# Minibinder design against a Paenibacillus helix-turn-helix regulator

The binder covers a largely helical surface of a helix-turn-helix transcriptional regulator from Paenibacillus. This surface combines an acidic helix face, an adjoining patch of nonpolar and aromatic side chains, and a loop near the N-terminus. All structures and outcomes here are computed, and no affinity has been measured.

Target sequence: MLSLLVESGPETPTLQRESRAEIYVEQVIDFIEMNFSQKITIEDIAHLIGLNRSYLCSLFKQQMNISIQDYLIRYRMDMAAKMLGSTDLSIGDIARSVGYADPLLFSKMFKKVKGASPKHYRSATALT

Starting binder, 74 residues: MTPLERALKRAGMNKEQFLRHAKILYRYARRAGEPDAFEAVKRRLMMLYGFTEEEAEAGVAALIEELEREARAQ

The two are predicted to dock like this:
Amino acid sequence: MLSLLVESGPETPTLQRESRAEIYVEQVIDFIEMNFSQKITIEDIAHLIGLNRSYLCSLFKQQMNISIQDYLIRYRMDMAAKMLGSTDLSIGDIARSVGYADPLLFSKMFKKVKGASPKHYRSATALT
Amino acid sequence: MTPLERALKRAGMNKEQFLRHAKILYRYARRAGEPDAFEAVKRRLMMLYGFTEEEAEAGVAALIEELEREARAQ
Repeated sequence: MLSLLVESGPETPTLQRESRAEIYVEQVIDFIEMNFSQKITIEDIAHLIGLNRSYLCSLFKQQMNISIQDYLIRYRMDMAAKMLGSTDLSIGDIARSVGYADPLLFSKMFKKVKGASPKHYRSATALT
Repeated sequence: MTPLERALKRAGMNKEQFLRHAKILYRYARRAGEPDAFEAVKRRLMMLYGFTEEEAEAGVAALIEELEREARAQ
């Protein structure tokens, strides 16, 4: 289990203090990156952390300039892009592996985030 | 305009906001046990904010400078 400690290690001399807000943001990131393949709601994250949902959303946006939902979507698409380049899994299998039950929705979101359909992205990656 | 300035303008953030985001990503990468926390920050800047690789490298360089400045001020 990853421990999100307040203090930084000995090799990080400039990170002497973290704000409470920064700690909460790191917990959200950890939850997303550890659970992206499963159904995630912002309410689940807020409940786990012990914060009001609206407060957490606002805090995360303030600290990261991107919403929790956008972080999750981008992380899922980044993981999918890696699978497209490194496996022979079908587009549908990749979609499910990154938490999308509907492969058509996955493909639409992938194109929106990555600029090309999953099929074209895979082809372009193979050529490089 | 530097690659970092171009990226920040496009993303709608100033340098202070950027350094806050970058420090959070760096702390997380260190706690998550990333073997190269600066590379992890670079990749997340590209993923989250649409930075090109050149822009993300400039962002990491700015983060390193900030961390060094803070260390000397202690």

Each round changes the current lead, initially the starting binder, and is compared with it. Changes always refer to binder residues.

## 1. A32->K

With A32->K in helix 2, predicted binding is essentially unchanged. The alanine has no steady contact, whereas the lysine forms a salt bridge with target D30. Binder R30 meanwhile loses its hydrogen bond to target T12. The new charge pair brings no net benefit, and the change is not kept.

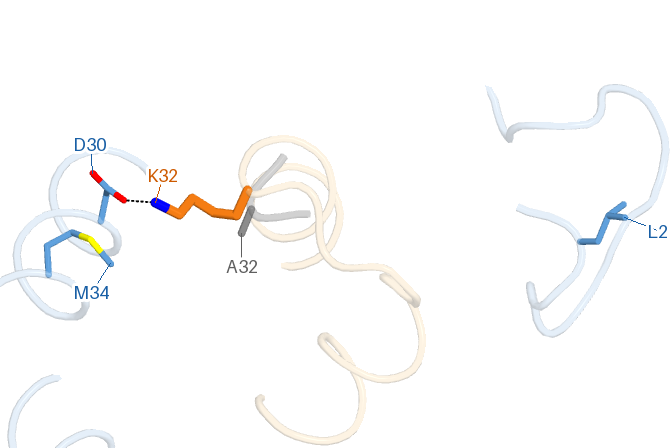
Close-up of A32->K near target L2, D30 and M34, with the old side chain in gray, the new one in orange and target residues in blue. Here and below, any dashes link polar atoms that lie close in one sampled model; a bond that most other predictions lack is treated as absent in the text.

## 2. M13->F and Y26->R

Combining M13->F in a loop with Y26->R in helix 2 gives a large predicted loss. F13 rests against target N65, which methionine only grazes, but R26 gives up the tyrosine's contact with target L15. The pose shifts: the binder backbone at A11 and G12 hydrogen-bonds to N65, while helix 2 loses packing against target Q63, M64 and N65. That rearrangement may explain the loss, though neither change can be singled out. Both are dropped.

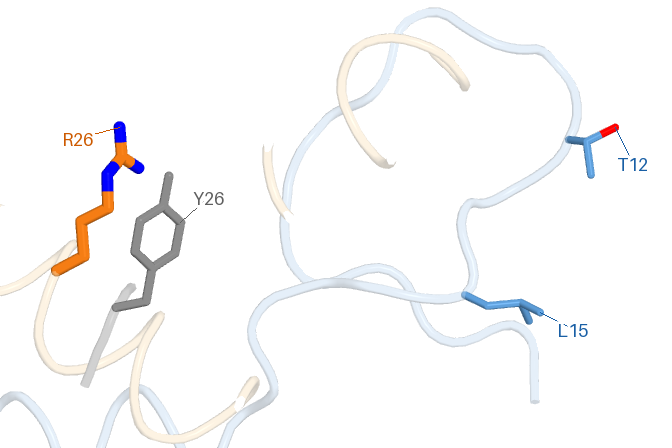
Close-up of Y26->R with target T12 and L15.

## 3. Y28->T and M47->D

Y28->T in helix 2 and M47->D in helix 3 are together expected to reduce affinity sharply. In the current lead, Y28 lies against target I29, D30 and E33 and hydrogen-bonds to D30, while M47 lies against target R74, Y75 and D78. The variant cannot be placed reliably, so its contacts are unknown. An aspartate beside D78 could be repelled, but the changes are not tested separately, and neither is kept.

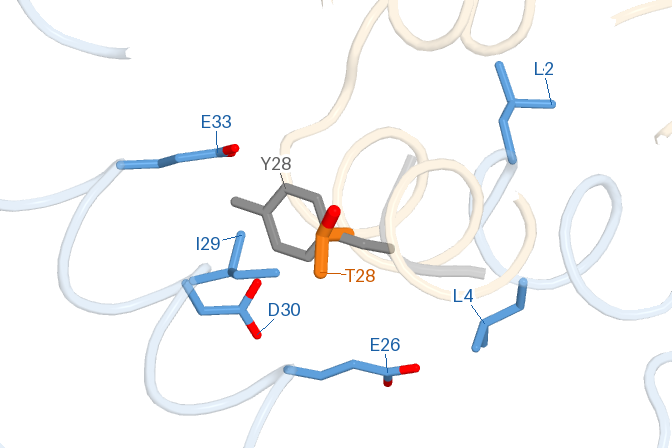
Close-up of Y28->T with target L2, L4, E26, I29, D30 and E33.

## 4. R27->Y and Q74->S

With R27->Y in helix 2 and Q74->S at the C-terminus, the modelled interface deteriorates. R27 lies along target L15 and E18 and forms a salt bridge with E22; tyrosine retains only the E18 contact. S74 loses a faint touch on target P13 and T14, and binder Y26 and R30 also let go of that loop. Removing a positive charge from an acidic surface is a plausible but unproven cause. The pair is dropped.

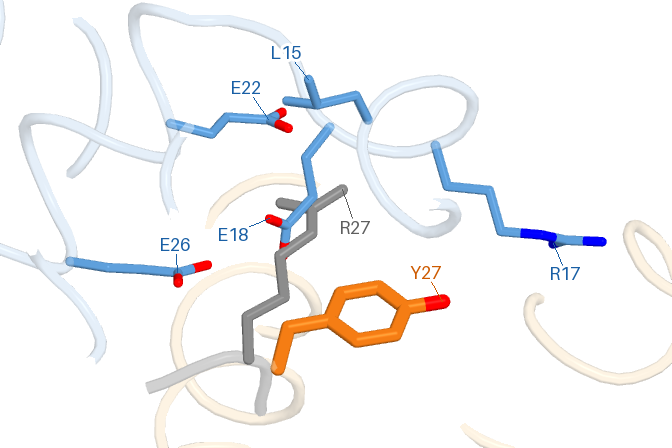
Close-up of R27->Y with target L15, R17, E18, E22 and E26.

## 5. I24->V

I24->V in helix 2 is predicted to be harmful. Isoleucine fits among target E22, V25, Q63 and M64. Valine, one carbon smaller, reaches E22 and M64 but misses V25 and Q63, which suggests that it underfills the site. Binder Y28 gains a hydrogen bond to target E33, while binder R20 and R30 lose contacts. I24 stays.

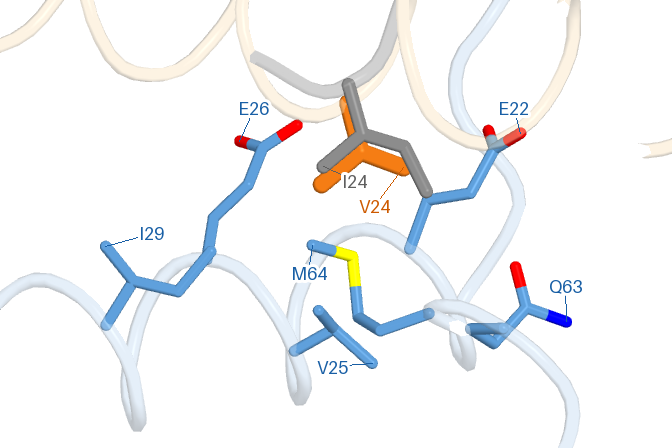
Close-up of I24->V with target E22, V25, E26, I29, Q63 and M64.

## 6. I24->Q

For I24->Q, predicted binding is greatly reduced. Glutamine touches target E22 and V25 and hydrogen-bonds to the E22 backbone, but abandons Q63 and M64. Elsewhere, binder R43 comes close to the like-charged target K82, and binder R20, R27 and R30 lose contacts. A polar amide seems a poor substitute for a branched hydrocarbon in this partly nonpolar site, and the change is discarded.

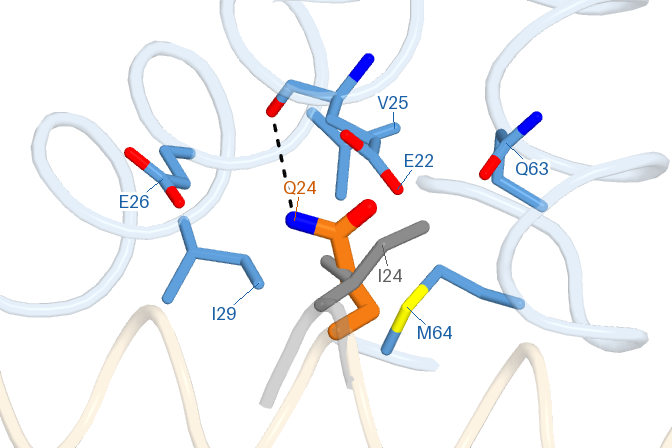
Close-up of I24->Q with target E22, V25, E26, I29, Q63 and M64.

## 7. A32->V and L48->Y

A large predicted loss follows A32->V in helix 2 with L48->Y in helix 3. In the current lead, A32 makes no steady contact and L48 nestles against target I66 and Y71. No dependable binding arrangement emerges for the variant. A bulky tyrosine may not fit the leucine's space, although the valine could also contribute. Neither is retained.

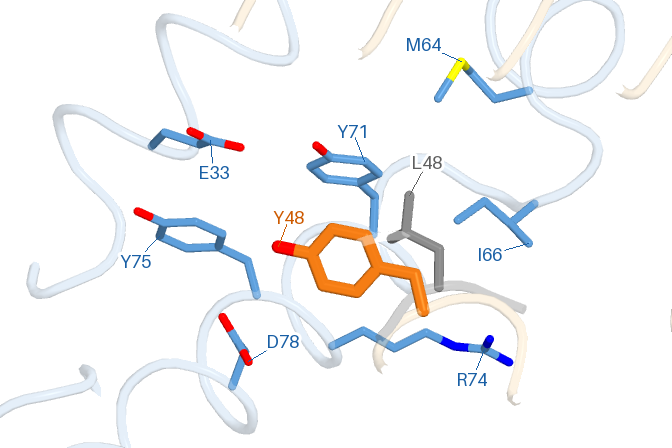
Close-up of L48->Y with target E33, M64, I66, Y71, R74, Y75 and D78.

## 8. R20->T and Y28->W

R20->T and Y28->W, both in helix 2, are together predicted to be harmless. R20 leans on target Q63, whereas threonine only brushes Q63 and E22. Tryptophan covers target I29, D30 and E33 as tyrosine does, without the hydrogen bond to D30, so that bond appears dispensable. Binder M47 gains contact with target Y71, while binder Y26 and R30 lose theirs with the target's loop. The current lead stays.

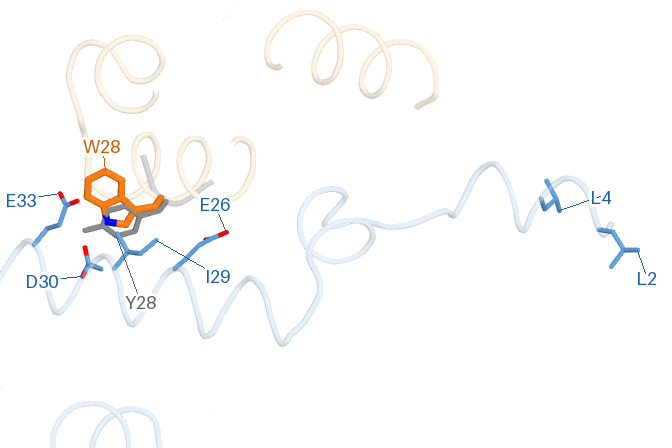
Close-up of Y28->W with target L2, L4, E26, I29, D30 and E33.

## 9. A32->K and I64->K

A32->K in helix 2 with I64->K in helix 4 is expected to enhance affinity greatly. K32 only grazes target D30, and binder position 64 has no steady target contact as either residue, so the contacts do not explain the gain. Since A32->K alone is neutral in round 1, the benefit probably comes from I64->K or the combination. Added positive charge may suit the acidic surface, or the binder's own helices may settle differently. Both changes enter the current lead.

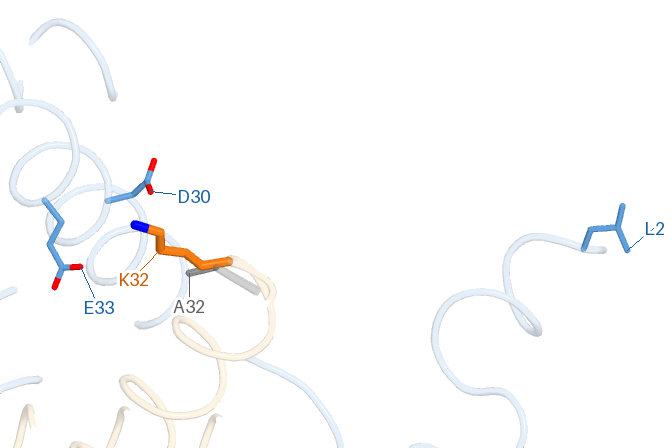
Close-up of A32->K with target L2, D30 and E33.

## 10. M47->R

With M47->R in helix 3, the modelled interface deteriorates severely. Arginine forms a salt bridge with target D78 but loses the methionine's packing against R74 and Y75. The site seems to favor a flexible nonpolar chain over a charge pair, and neighboring target R74 may repel the arginine. M47 stays.

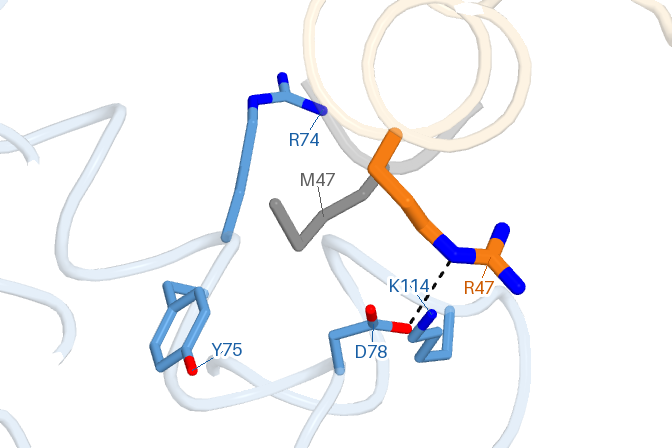
Close-up of M47->R with target R74, Y75, D78 and K114.

## 11. R31->M

R31->M in helix 2 leaves predicted binding about the same. The arginine's salt bridges to target E18 and E26 disappear, and methionine finds no steady partner. Binder R20 also loses a hydrogen bond to the backbone of target Q62. Salt bridges often contribute little when water competes for the charges, which may apply here. The change is not adopted.

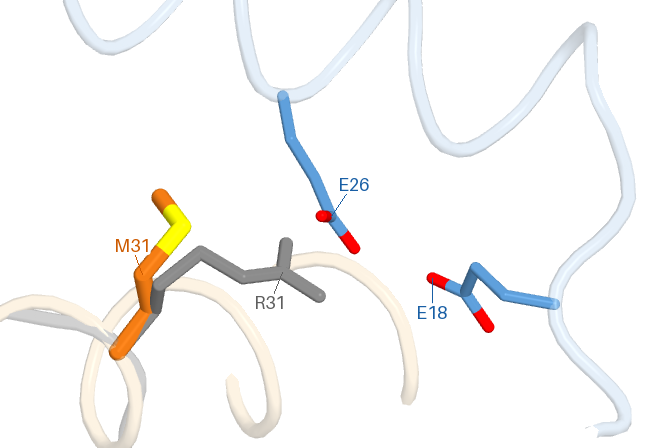
Close-up of R31->M with target E18 and E26.

## 12. I24->T

I24->T is expected to reduce affinity. In the current lead, isoleucine contacts target E22, V25 and M64. Threonine keeps M64 and adds a hydrogen bond to Q63, but loses E22 and V25. As with valine and glutamine, the inference is that isoleucine's nonpolar bulk fills this site better, and I24 remains.

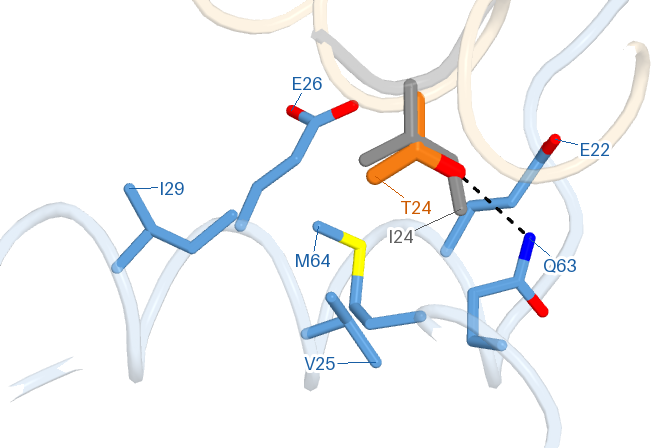
Close-up of I24->T with target E22, V25, E26, I29, Q63 and M64.

## 13. E70->D

E70->D in helix 4 is predicted to be harmless. Glutamate only skims target Q16, and the shorter aspartate keeps the charge without any steady contact. So marginal a touch probably contributes little. The current lead keeps E70.

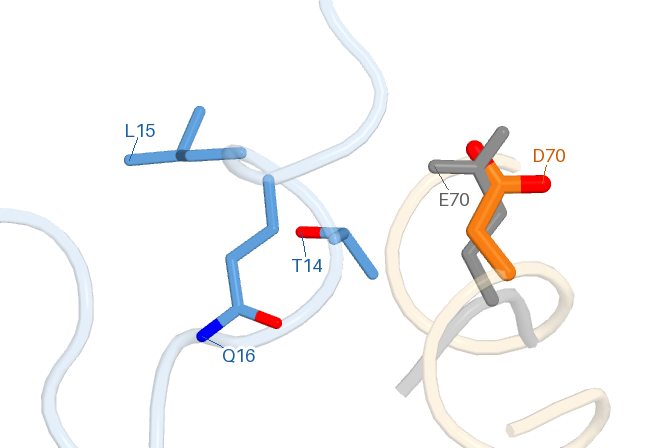
Close-up of E70->D with target T14, L15 and Q16.

## 14. Y26->F and R44->Y

Y26->F in helix 2 and R44->Y in helix 3 bring no clear predicted gain or loss. F26 loses the tyrosine's contact with target L15. Y44 replaces a salt bridge to target E33 with a hydrogen bond and packing, while binder K32 gains its own salt bridge to E33, possibly compensating. Neither change is carried forward.

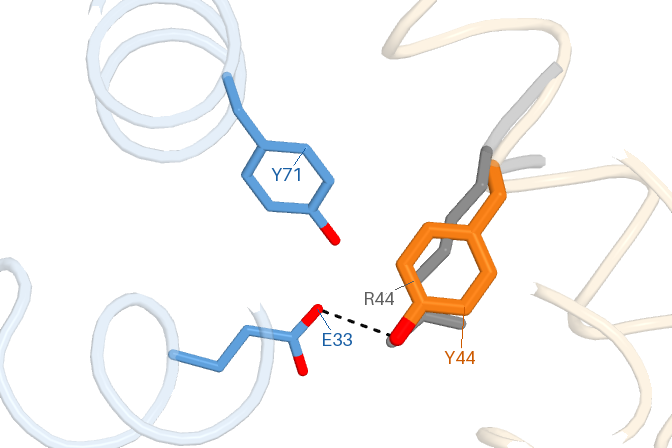
Close-up of R44->Y with target E33 and Y71.

## 15. H21->I

With H21->I in helix 2, the modelled interface improves. Histidine hydrogen-bonds to the backbone of target Q63 and touches M64 and N65; isoleucine contacts only M64, which binder L25 no longer reaches. Elsewhere, binder M13 settles against N65, and the backbones of binder A11 and L48 gain hydrogen bonds to target N65 and R74, respectively. A nonpolar partner probably suits M64 and may let the binder seat better. I21 joins the current lead.

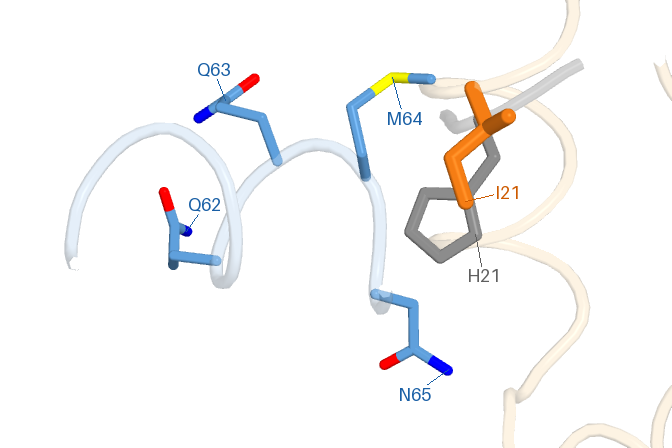
Close-up of H21->I with target Q62, Q63, M64 and N65.

## 16. A11->L and Y28->V

After A11->L in helix 1 and Y28->V in helix 2, predicted binding is roughly unchanged. L11 loses the backbone hydrogen bond to target N65 and only brushes that residue. V28 keeps the tyrosine's packing on target E26 and I29 but no longer reaches D30 or E33, and binder K32 loses its salt bridge to D30. New packing by binder I24 and R31 on target E26, and by R20 on target Q63, may offset this. An aromatic ring appears optional at position 28, but the pair is not kept.

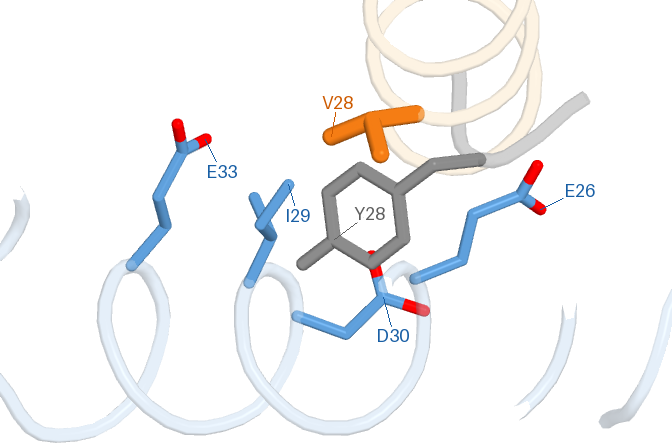
Close-up of Y28->V with target E26, I29, D30 and E33.

## 17. R43->Y

R43->Y in helix 3 is predicted to be neutral. Arginine has no steady target contact, while tyrosine lies against target D78 and K82 and hydrogen-bonds to them. Binder M47 loses contact with target R74, so the new interactions may merely replace existing packing. R43 stays.

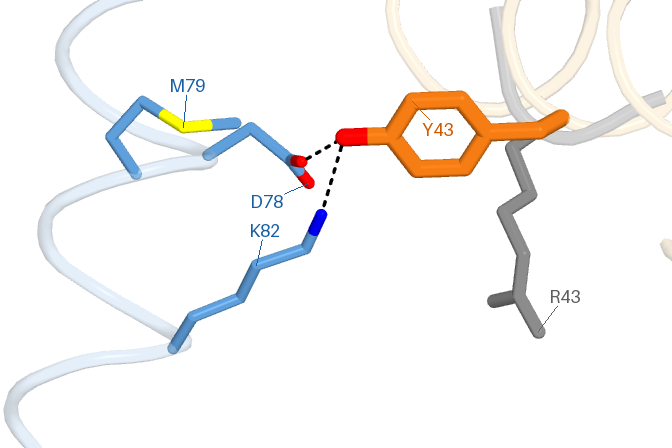
Close-up of R43->Y with target D78, M79 and K82.

## 18. Q74->K

Q74->K at the C-terminus is expected to leave affinity much as it is. A glancing contact with target T14 and Q16 gives way to an equally faint one with L15, and binder Y28 loses contact with target E26. The binder's tip seems to add little, and the change is not adopted.

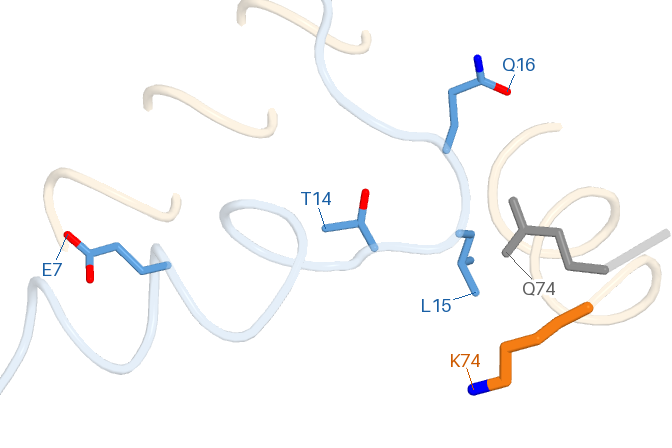
Close-up of Q74->K with target E7, T14, L15 and Q16.

## The final design

The best design is the current lead from round 15, carrying H21->I, A32->K and I64->K. Its interface is modelled with confidence, and its predicted binding is greatly improved over the start.

Final sequence: MTPLERALKRAGMNKEQFLRIAKILYRYARRKGEPDAFEAVKRRLMMLYGFTEEEAEAGVAALKEELEREARAQ

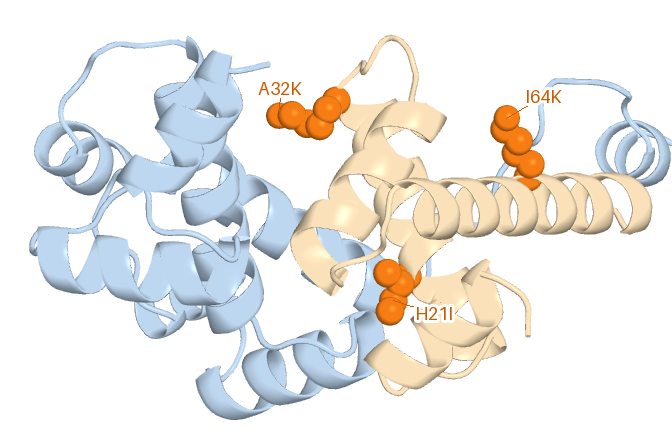
The final complex, with the target in pale blue, the binder in pale orange and side chains that differ from the start as orange spheres.

## What this target wants from a binder

The predictions favor nonpolar packing from helices 2 and 3. Binder I24 suits the site around target V25 and M64, isoleucine outperforms histidine at position 21 beside M64, and methionine suits position 47 against target R74 and Y75. L48, against target I66 and Y71, is worth preserving, though it is only changed as part of a pair.

Around this core, the predictions favor keeping binder R27 near target E18 and E22, also on paired evidence, and lysines at binder positions 32 and 64 together. Positions 31, 43, 70 and 74 tolerate the single changes tried, and position 28 accepts tryptophan or valine alongside other changes.

The changes to avoid are smaller or polar residues at 24, charge at 47 and, less certainly, extra bulk at 48. In these models, a new salt bridge or hydrogen bond does not repay lost packing at 24 or 47.